The target was the CSD domain of human calcium-regulated heat-stable protein 1.

Target sequence: VYKGVCKCFCRSKGHGFITPADGGPDIFLHISDVEGEYVPVEGDEVTYKMCSIPPKNEKLQAVEVVIT

Starting minibinder sequence: SLIKRRVRRLQRKLSKKITKILKKAGKEDYIKAVKVFAKRAIYNYLKNGEFSEEEFDKVFSNLREYFEENPELKKEILNAMIEVLKQ

Predicted complex (target, then binder):
């Protein structure tokens, strides 16, 4: 489980980015991967897991995102 | 939200079909990613009413090369999604 902060979120497109607490590049998140009823806003602290995309597993996206 | 509840129900049905399809093909390492993209497609369908091969191609674009190399597998997943979404 990773921690981060919502960097931005576009309600009309239904996606945004998380700035990881540990550093590194921003992580993509889609509203369908956000647990619960809340829509993330910039500054929200979140926890998340990562999903890699085969076969290279170089691209990462946030899954199971929880606003804390 | 009502959309997220419907997404979960449809994703459960679709997840069983995706898992069966990918295991039979020996592609278990693709199951998690395909489920994530399928969930996005379900969400888009419930919100906008749009699902077609064109929408599938957009949502699964990160797997485009894989599906180009495995067109029968693409068809099986696409058909499973159509079946679940248009019941």

Nothing was measured experimentally; all structures and effects on binding are a model's predictions.

## Candidate 1

S15->V + K39->R + N62->E gave a slight predicted loss against the starting design, which remained the reference. Binder E62 stayed against target I53 and turned a hydrogen bond with target K59 into a salt bridge. Binder R39 left target S32 to pair with neighbouring D33, while position 15 stayed off the interface. The added charge pairs were therefore not enough to improve this combination.

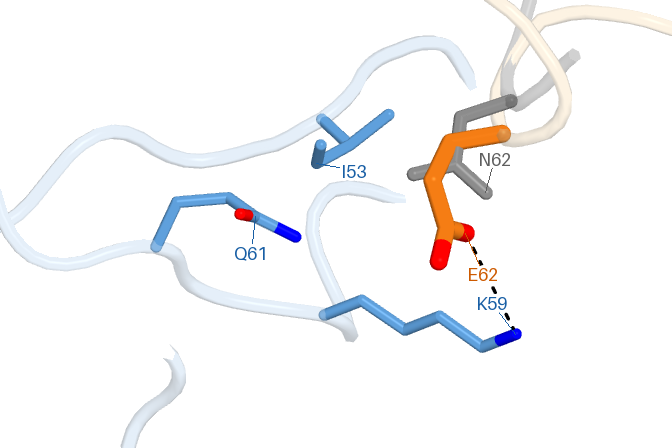
Binder edit N62->E, with the old side chain in gray, the new one in orange and target I53, K59 and Q61 in blue. The close-ups each come from a single predicted structure, whose polar contacts are dashed; some don't hold up in repeat predictions, and the text doesn't count them.

## Candidate 2

K4->F + F37->Y was predicted to impair binding. In the reference, binder K4 on helix 1 hydrogen-bonded to the backbone of target V34 and G36, and binder F37 on helix 2 rested against target I53. Phenylalanine cannot supply those hydrogen bonds, but the new complex could not be modelled reliably, and either edit may have been responsible.

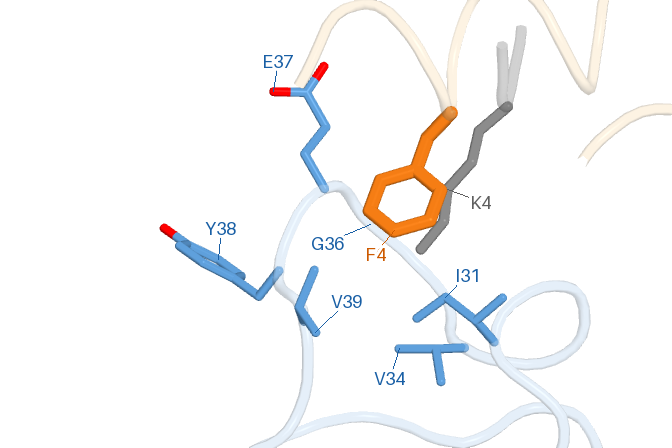
Binder edit K4->F near target V34, G36 and E37.

## Candidate 3

K32->L left predicted binding essentially unchanged. Leucine lay against target C51 as lysine had, suggesting that this helix 2 contact did not require a positive charge. Binder R40 lost its contact with target F28, and the edit was not kept.

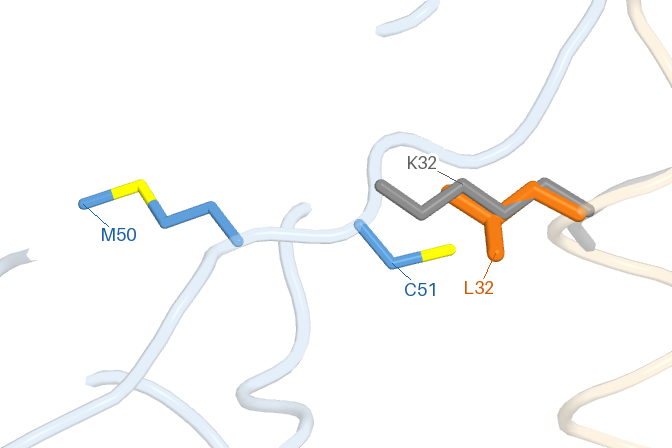
Binder edit K32->L beside target M50 and C51.

## Candidate 4

With K32->F + K39->Y, the design was expected to be a far weaker binder. The lysines had contacted target C51 and S32, respectively, and no dependable arrangement emerged after their replacement. Aromatic rings may have been too bulky for this face of helix 2, although their separate effects were unresolved.

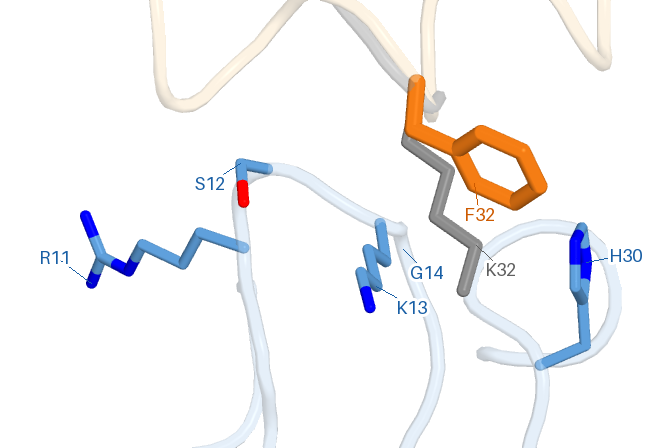
Binder edit K32->F, with the old binder laid onto the new pose, near target R11, S12, K13, G14 and H30.

## Candidate 5

D29->M brought neither a predicted gain nor a loss and was set aside. Binder D29 on helix 2 had only grazed target P54, whereas methionine settled against adjacent P55. A nonpolar side chain suits a proline ring, but binder K39 also lost its packing against target S32.

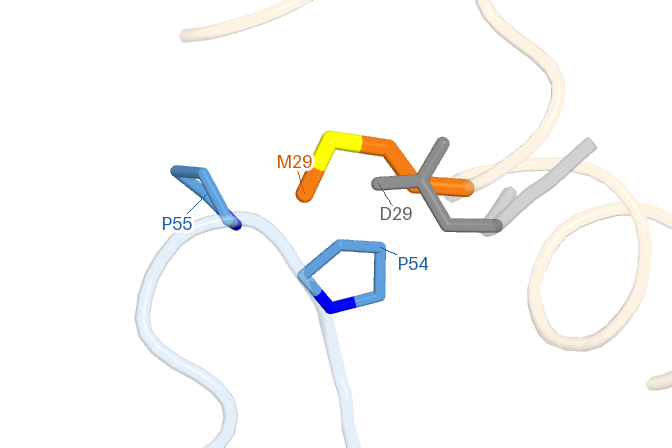
Binder edit D29->M beside target P54 and P55.

## Candidate 6

Expected affinity was about the same after D29->E + K32->D + V36->I, so the reference stood. The longer binder E29 reached target P54, and binder I36 added target C51 to valine's contact with target V63. The short binder D32, however, nearly lost touch with C51, so small gains and losses may have cancelled.

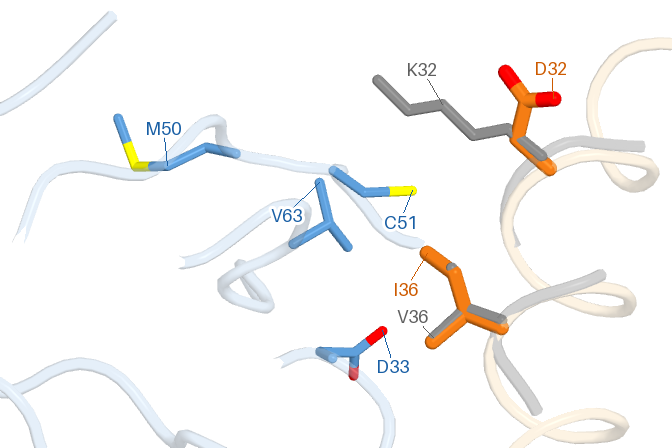
Binder edits V36->I + K32->D with target D33, M50, C51 and V63.

## Candidate 7

K4->Y was predicted to improve binding slightly. The lysine's hydrogen bonds to the backbone of target V34 and G36 gave way to tyrosine packing against target E35 and G36, while binder R40 lost contact with target F28. A broad ring lying on this loop may have been a little more useful than a flexible charged chain. This candidate became the reference.

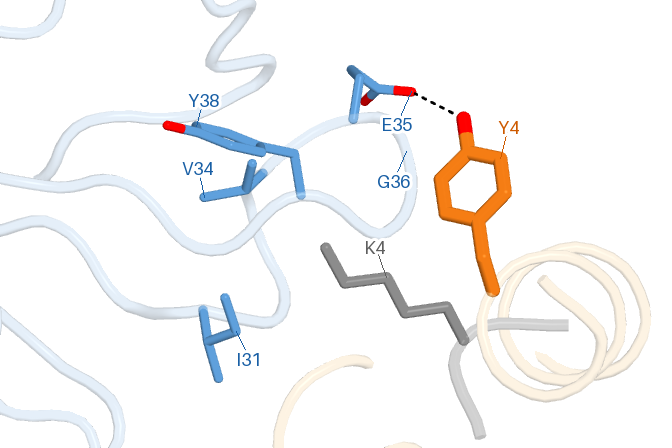
Binder edit K4->Y near target V34, E35 and G36.

## Candidate 8

A large predicted loss followed Y4->K + V36->K + K39->R. The original residues had touched target E35 and G36, V63, and S32, respectively; the new contacts were too uncertain to read. Reversing the slight gain at position 4 seemed insufficient to explain the result. Placing a charge against nonpolar target V63 was a plausible further cost, though it was not tested alone.

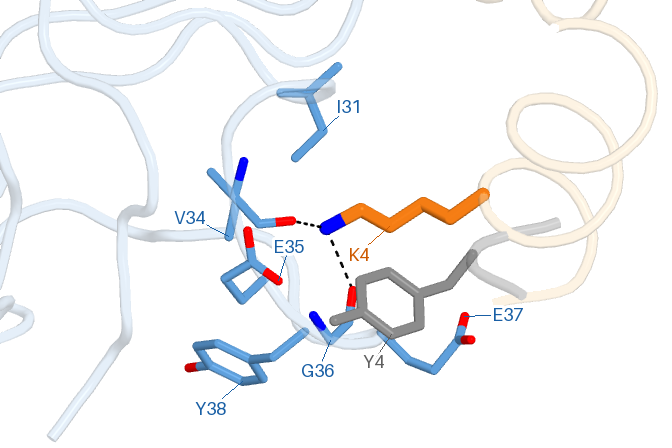
Binder edit Y4->K near target E35, G36 and E37.

## Candidate 9

R40->Q was expected to reduce affinity. Glutamine preserved this helix 2 position's packing against target H30 but lost arginine's salt bridge to target D33 and hydrogen bond to target Q61. Contacts also shifted at binder Y4 and K32, and binder R8 paired with target E37. The shorter, neutral side chain probably could not replace arginine's polar links across the site.

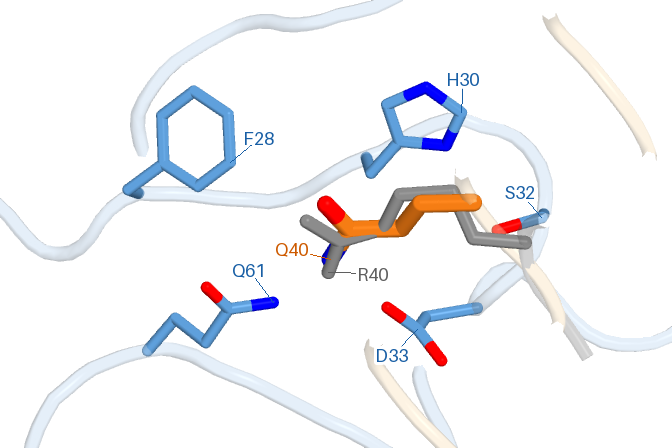
Binder edit R40->Q among target F28, H30, D33 and Q61.

## Candidate 10

The design carrying D29->I + Y30->F + K32->Y was expected to be a weaker binder. Binder Y30 and, marginally, D29 had touched target P54, with binder K32 against target C51. The edited binder could not be placed with confidence. As in candidate 4, an aromatic residue at position 32 accompanied a loss without being isolated as its cause.

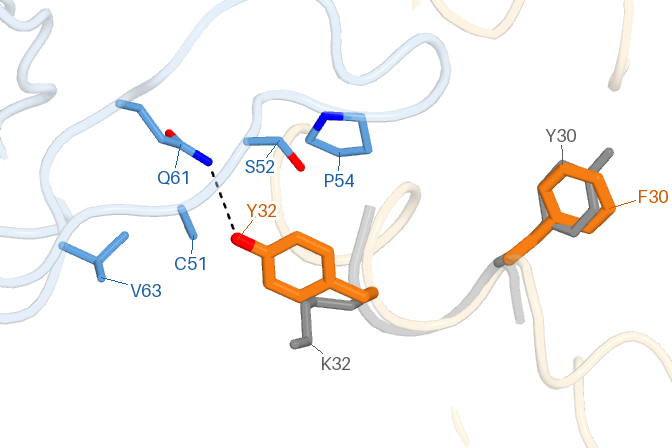
Binder edits K32->Y + Y30->F, with the old binder laid onto the new pose, near target C51, S52 and P54.

## Candidate 11

Y4->R + A33->V + R40->H made no appreciable difference to predicted binding and was not adopted. Binder R4 hydrogen-bonded to the backbone of target I31, V34 and G36, where tyrosine had relied on packing. Binder V33 extended alanine's contact with target P54 to C51 and I53. Binder H40 kept target H30 and a hydrogen bond to target D33, but gave up the salt bridge and the link to target Q61, a cost the other edits may have offset.

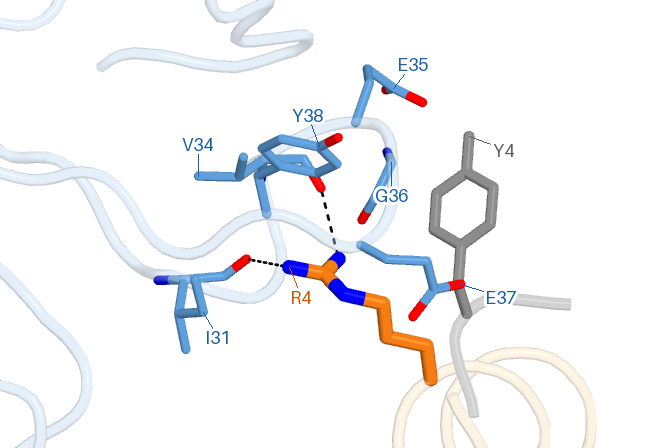
Binder edit Y4->R near target I31, V34, G36 and E37.

## Candidate 12

S1->G + V36->I produced a predicted loss. Binder S1 had contacted target E37 and binder V36 had met target V63, but no reliable pose showed what replaced these contacts. Since I36 was tolerated in candidate 6, added flexibility from the terminal glycine was a possible cause, although the surrounding sequence also differed.

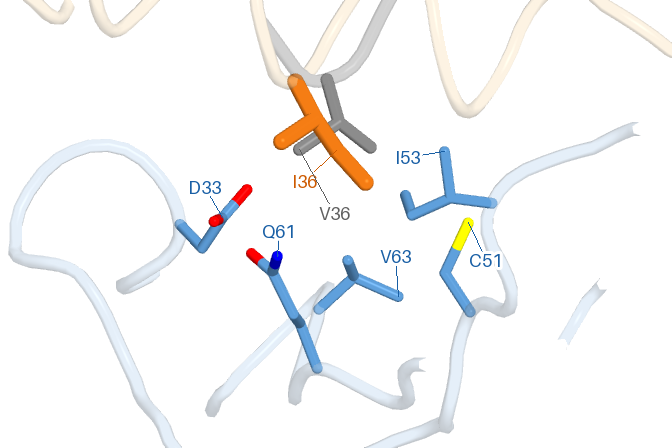
Binder edit V36->I among target C51, I53, Q61 and V63.

## Candidate 13

K32->E + N62->D was expected to enhance affinity slightly, and both edits entered the reference. Binder E32 maintained the contact with target C51, while D62, in a binder loop, stayed against target I53 and gained a salt bridge to target K59. That pairing may have helped, but E62 had formed one too in candidate 1, which fared slightly worse. Side-chain length or the accompanying edits could account for the difference.

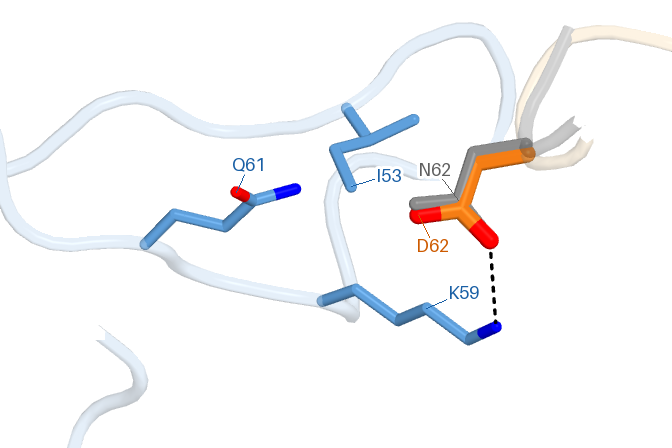
Binder edit N62->D beside target I53, K59 and Q61.

## Candidate 14

Y4->N + A33->F was predicted to impair binding severely. Binder Y4 had covered target E35, G36 and E37 and hydrogen-bonded to the G36 backbone, while binder A33 sat against target P54. The new geometry was uncertain, but asparagine may have covered too little of the loop, or phenylalanine may have crowded the proline.

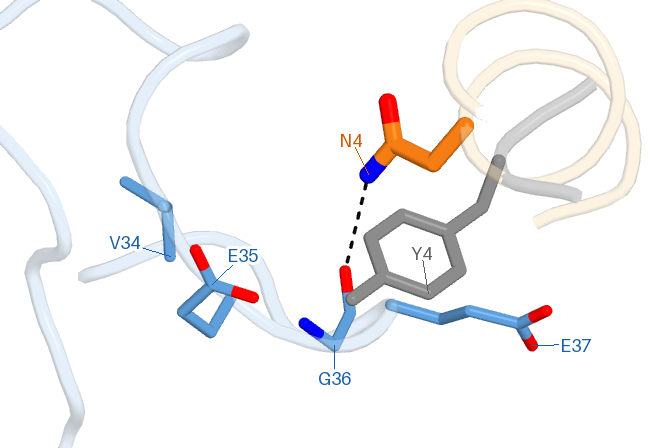
Binder edit Y4->N near target V34, E35, G36 and E37.

## Candidate 15

L14->A + D29->E + R64->K yielded a predicted gain and became the reference. Binder E29 rested against target P54, which aspartate had only brushed. Positions 14 on helix 1 and 64 on helix 4 had no persistent target contact before or after. Elsewhere, binder R8 gained hydrogen bonds to the backbone of target S32, V34 and G36, while binder Y4, V36 and K39 lost some packing.

E29 had also appeared in the neutral candidate 6, so its contact was not an obvious explanation. A small shift of helix 1 that let R8 engage the target loop was plausible, but could not be assigned to any one edit.

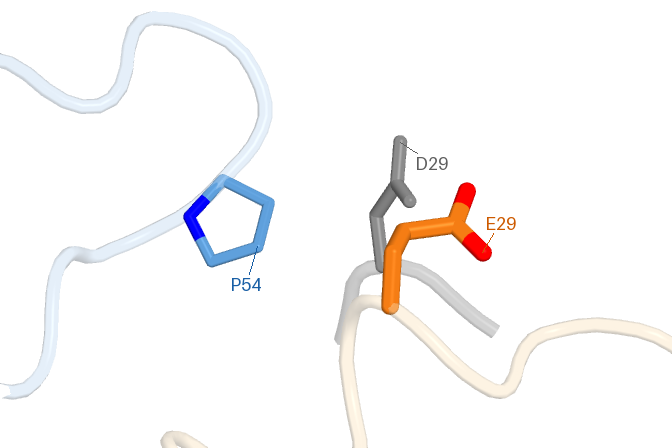
Binder edit D29->E beside target P54.

## Candidate 16

Predicted affinity held level with K35->I, which was not retained. Neither side chain at this helix 2 position engaged the target steadily. Indirect changes may have balanced out: binder F37 gained target Q61, binder K39 traded its salt bridge with target D33 for a hydrogen bond to target S32, and binder K47 released target S12.

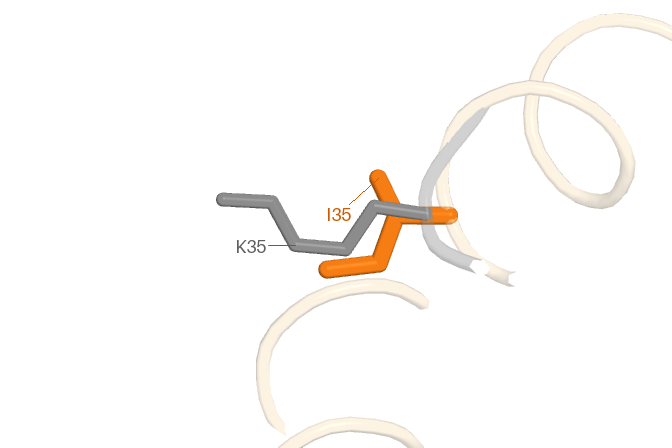
Binder edit K35->I, with no target residue close enough to be drawn.

## Candidate 17

Y66->F + L78->F was expected to reduce affinity. These positions, on binder helices 4 and 5, made no lasting target contact in either form. Nevertheless, binder R8 lost its hydrogen bonds to the backbone of target S32, V34 and G36, while binder S1 and Y4 gained contacts nearby. Altered packing within the binder may have changed how helix 1 met the loop.

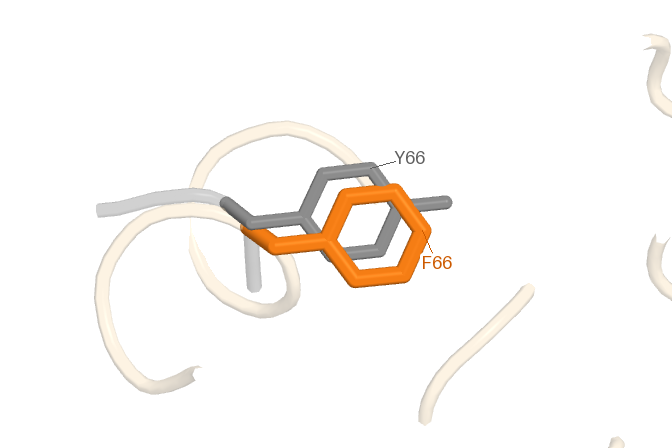
Binder edit Y66->F, with no target residue near enough to show.

## Candidate 18

V59->T + Y66->F gave a probable, though uncertain, predicted loss. Position 59 on helix 3, like position 66, stayed off the interface. Binder R8 again lost the same backbone hydrogen bonds, and new contacts from binder S1, Y4 and V36 apparently did not compensate.

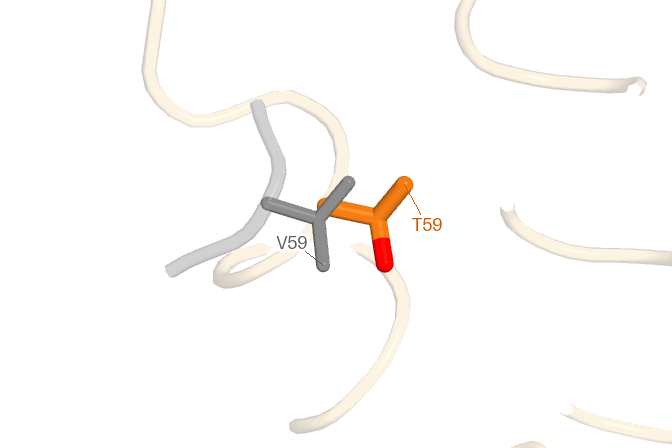
Binder edit V59->T, with no target residue within drawing range.

## Candidate 19

Y66->F alone was predicted to leave binding about the same, and the reference was kept. Position 66 still made no steady target contact. Binder L63 lost target I53, but binder R8 kept its backbone hydrogen bonds. The earlier disturbance of R8 therefore more likely arose from L78->F and V59->T, alone or in combination with F66.

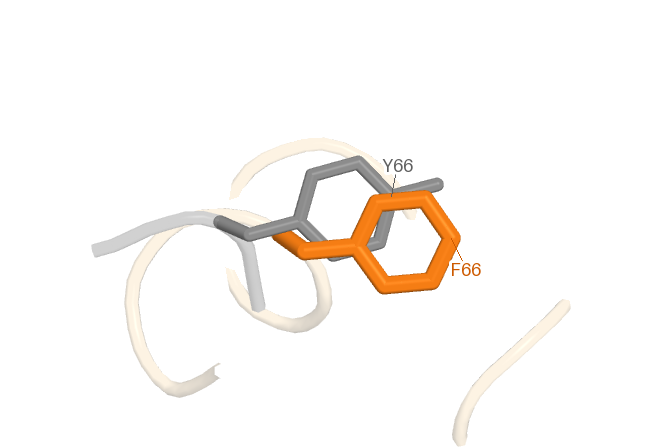
Binder edit Y66->F, with no target residue close enough to appear.

## Final design

Candidate 15 was the best overall, carrying K4->Y + L14->A + D29->E + K32->E + N62->D + R64->K. It was expected to be a far stronger binder than the starting design, with an interface modelled at moderate confidence.

Final sequence: SLIYRRVRRLQRKASKKITKILKKAGKEEYIEAVKVFAKRAIYNYLKNGEFSEEEFDKVFSDLKEYFEENPELKKEILNAMIEVLKQ

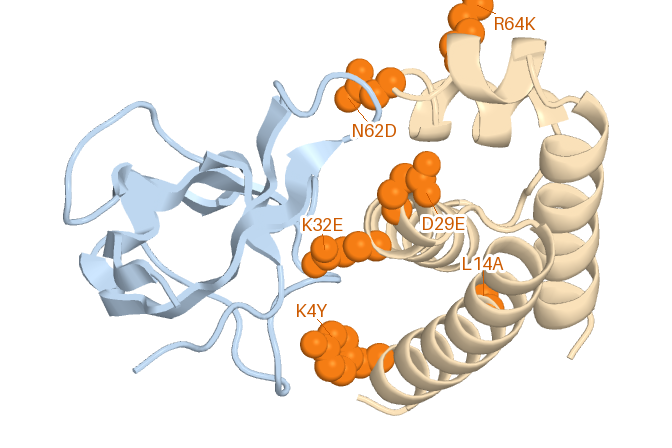
The final complex, with the target in pale blue, the binder in pale orange and side chains that differ from the start as orange spheres.

The predictions favoured a binder whose helix 1 offered hydrogen-bond donors to the target loop from I31 to E37. Binder R8 engaged the loop's backbone, Q11 bonded to target S32, and Y4 combined packing with a hydrogen bond to target G36. On helix 2, the long, positive R40 was preferred to glutamine and contacted target F28, H30 and Q61, while binder K39 supplied the final salt bridge to target D33. Binder Y43 covered target H30 and I31, and binder K47 reached the backbone of target S12.

The target's nonpolar C51, I53 and P54 were met by packing: binder F37 and L63 against I53, E29 and Y30 against P54, and E32 against C51. Binder position 32 tolerated several non-aromatic side chains, and aspartate at 62 complemented target K59. The predictions argued against removing R40's polar contacts without compensation, and against remote edits that dislodged R8. More tentatively, because the evidence came from combined edits, they disfavoured aromatic residues at binder positions 32, 33 and 39, and a lysine at 36.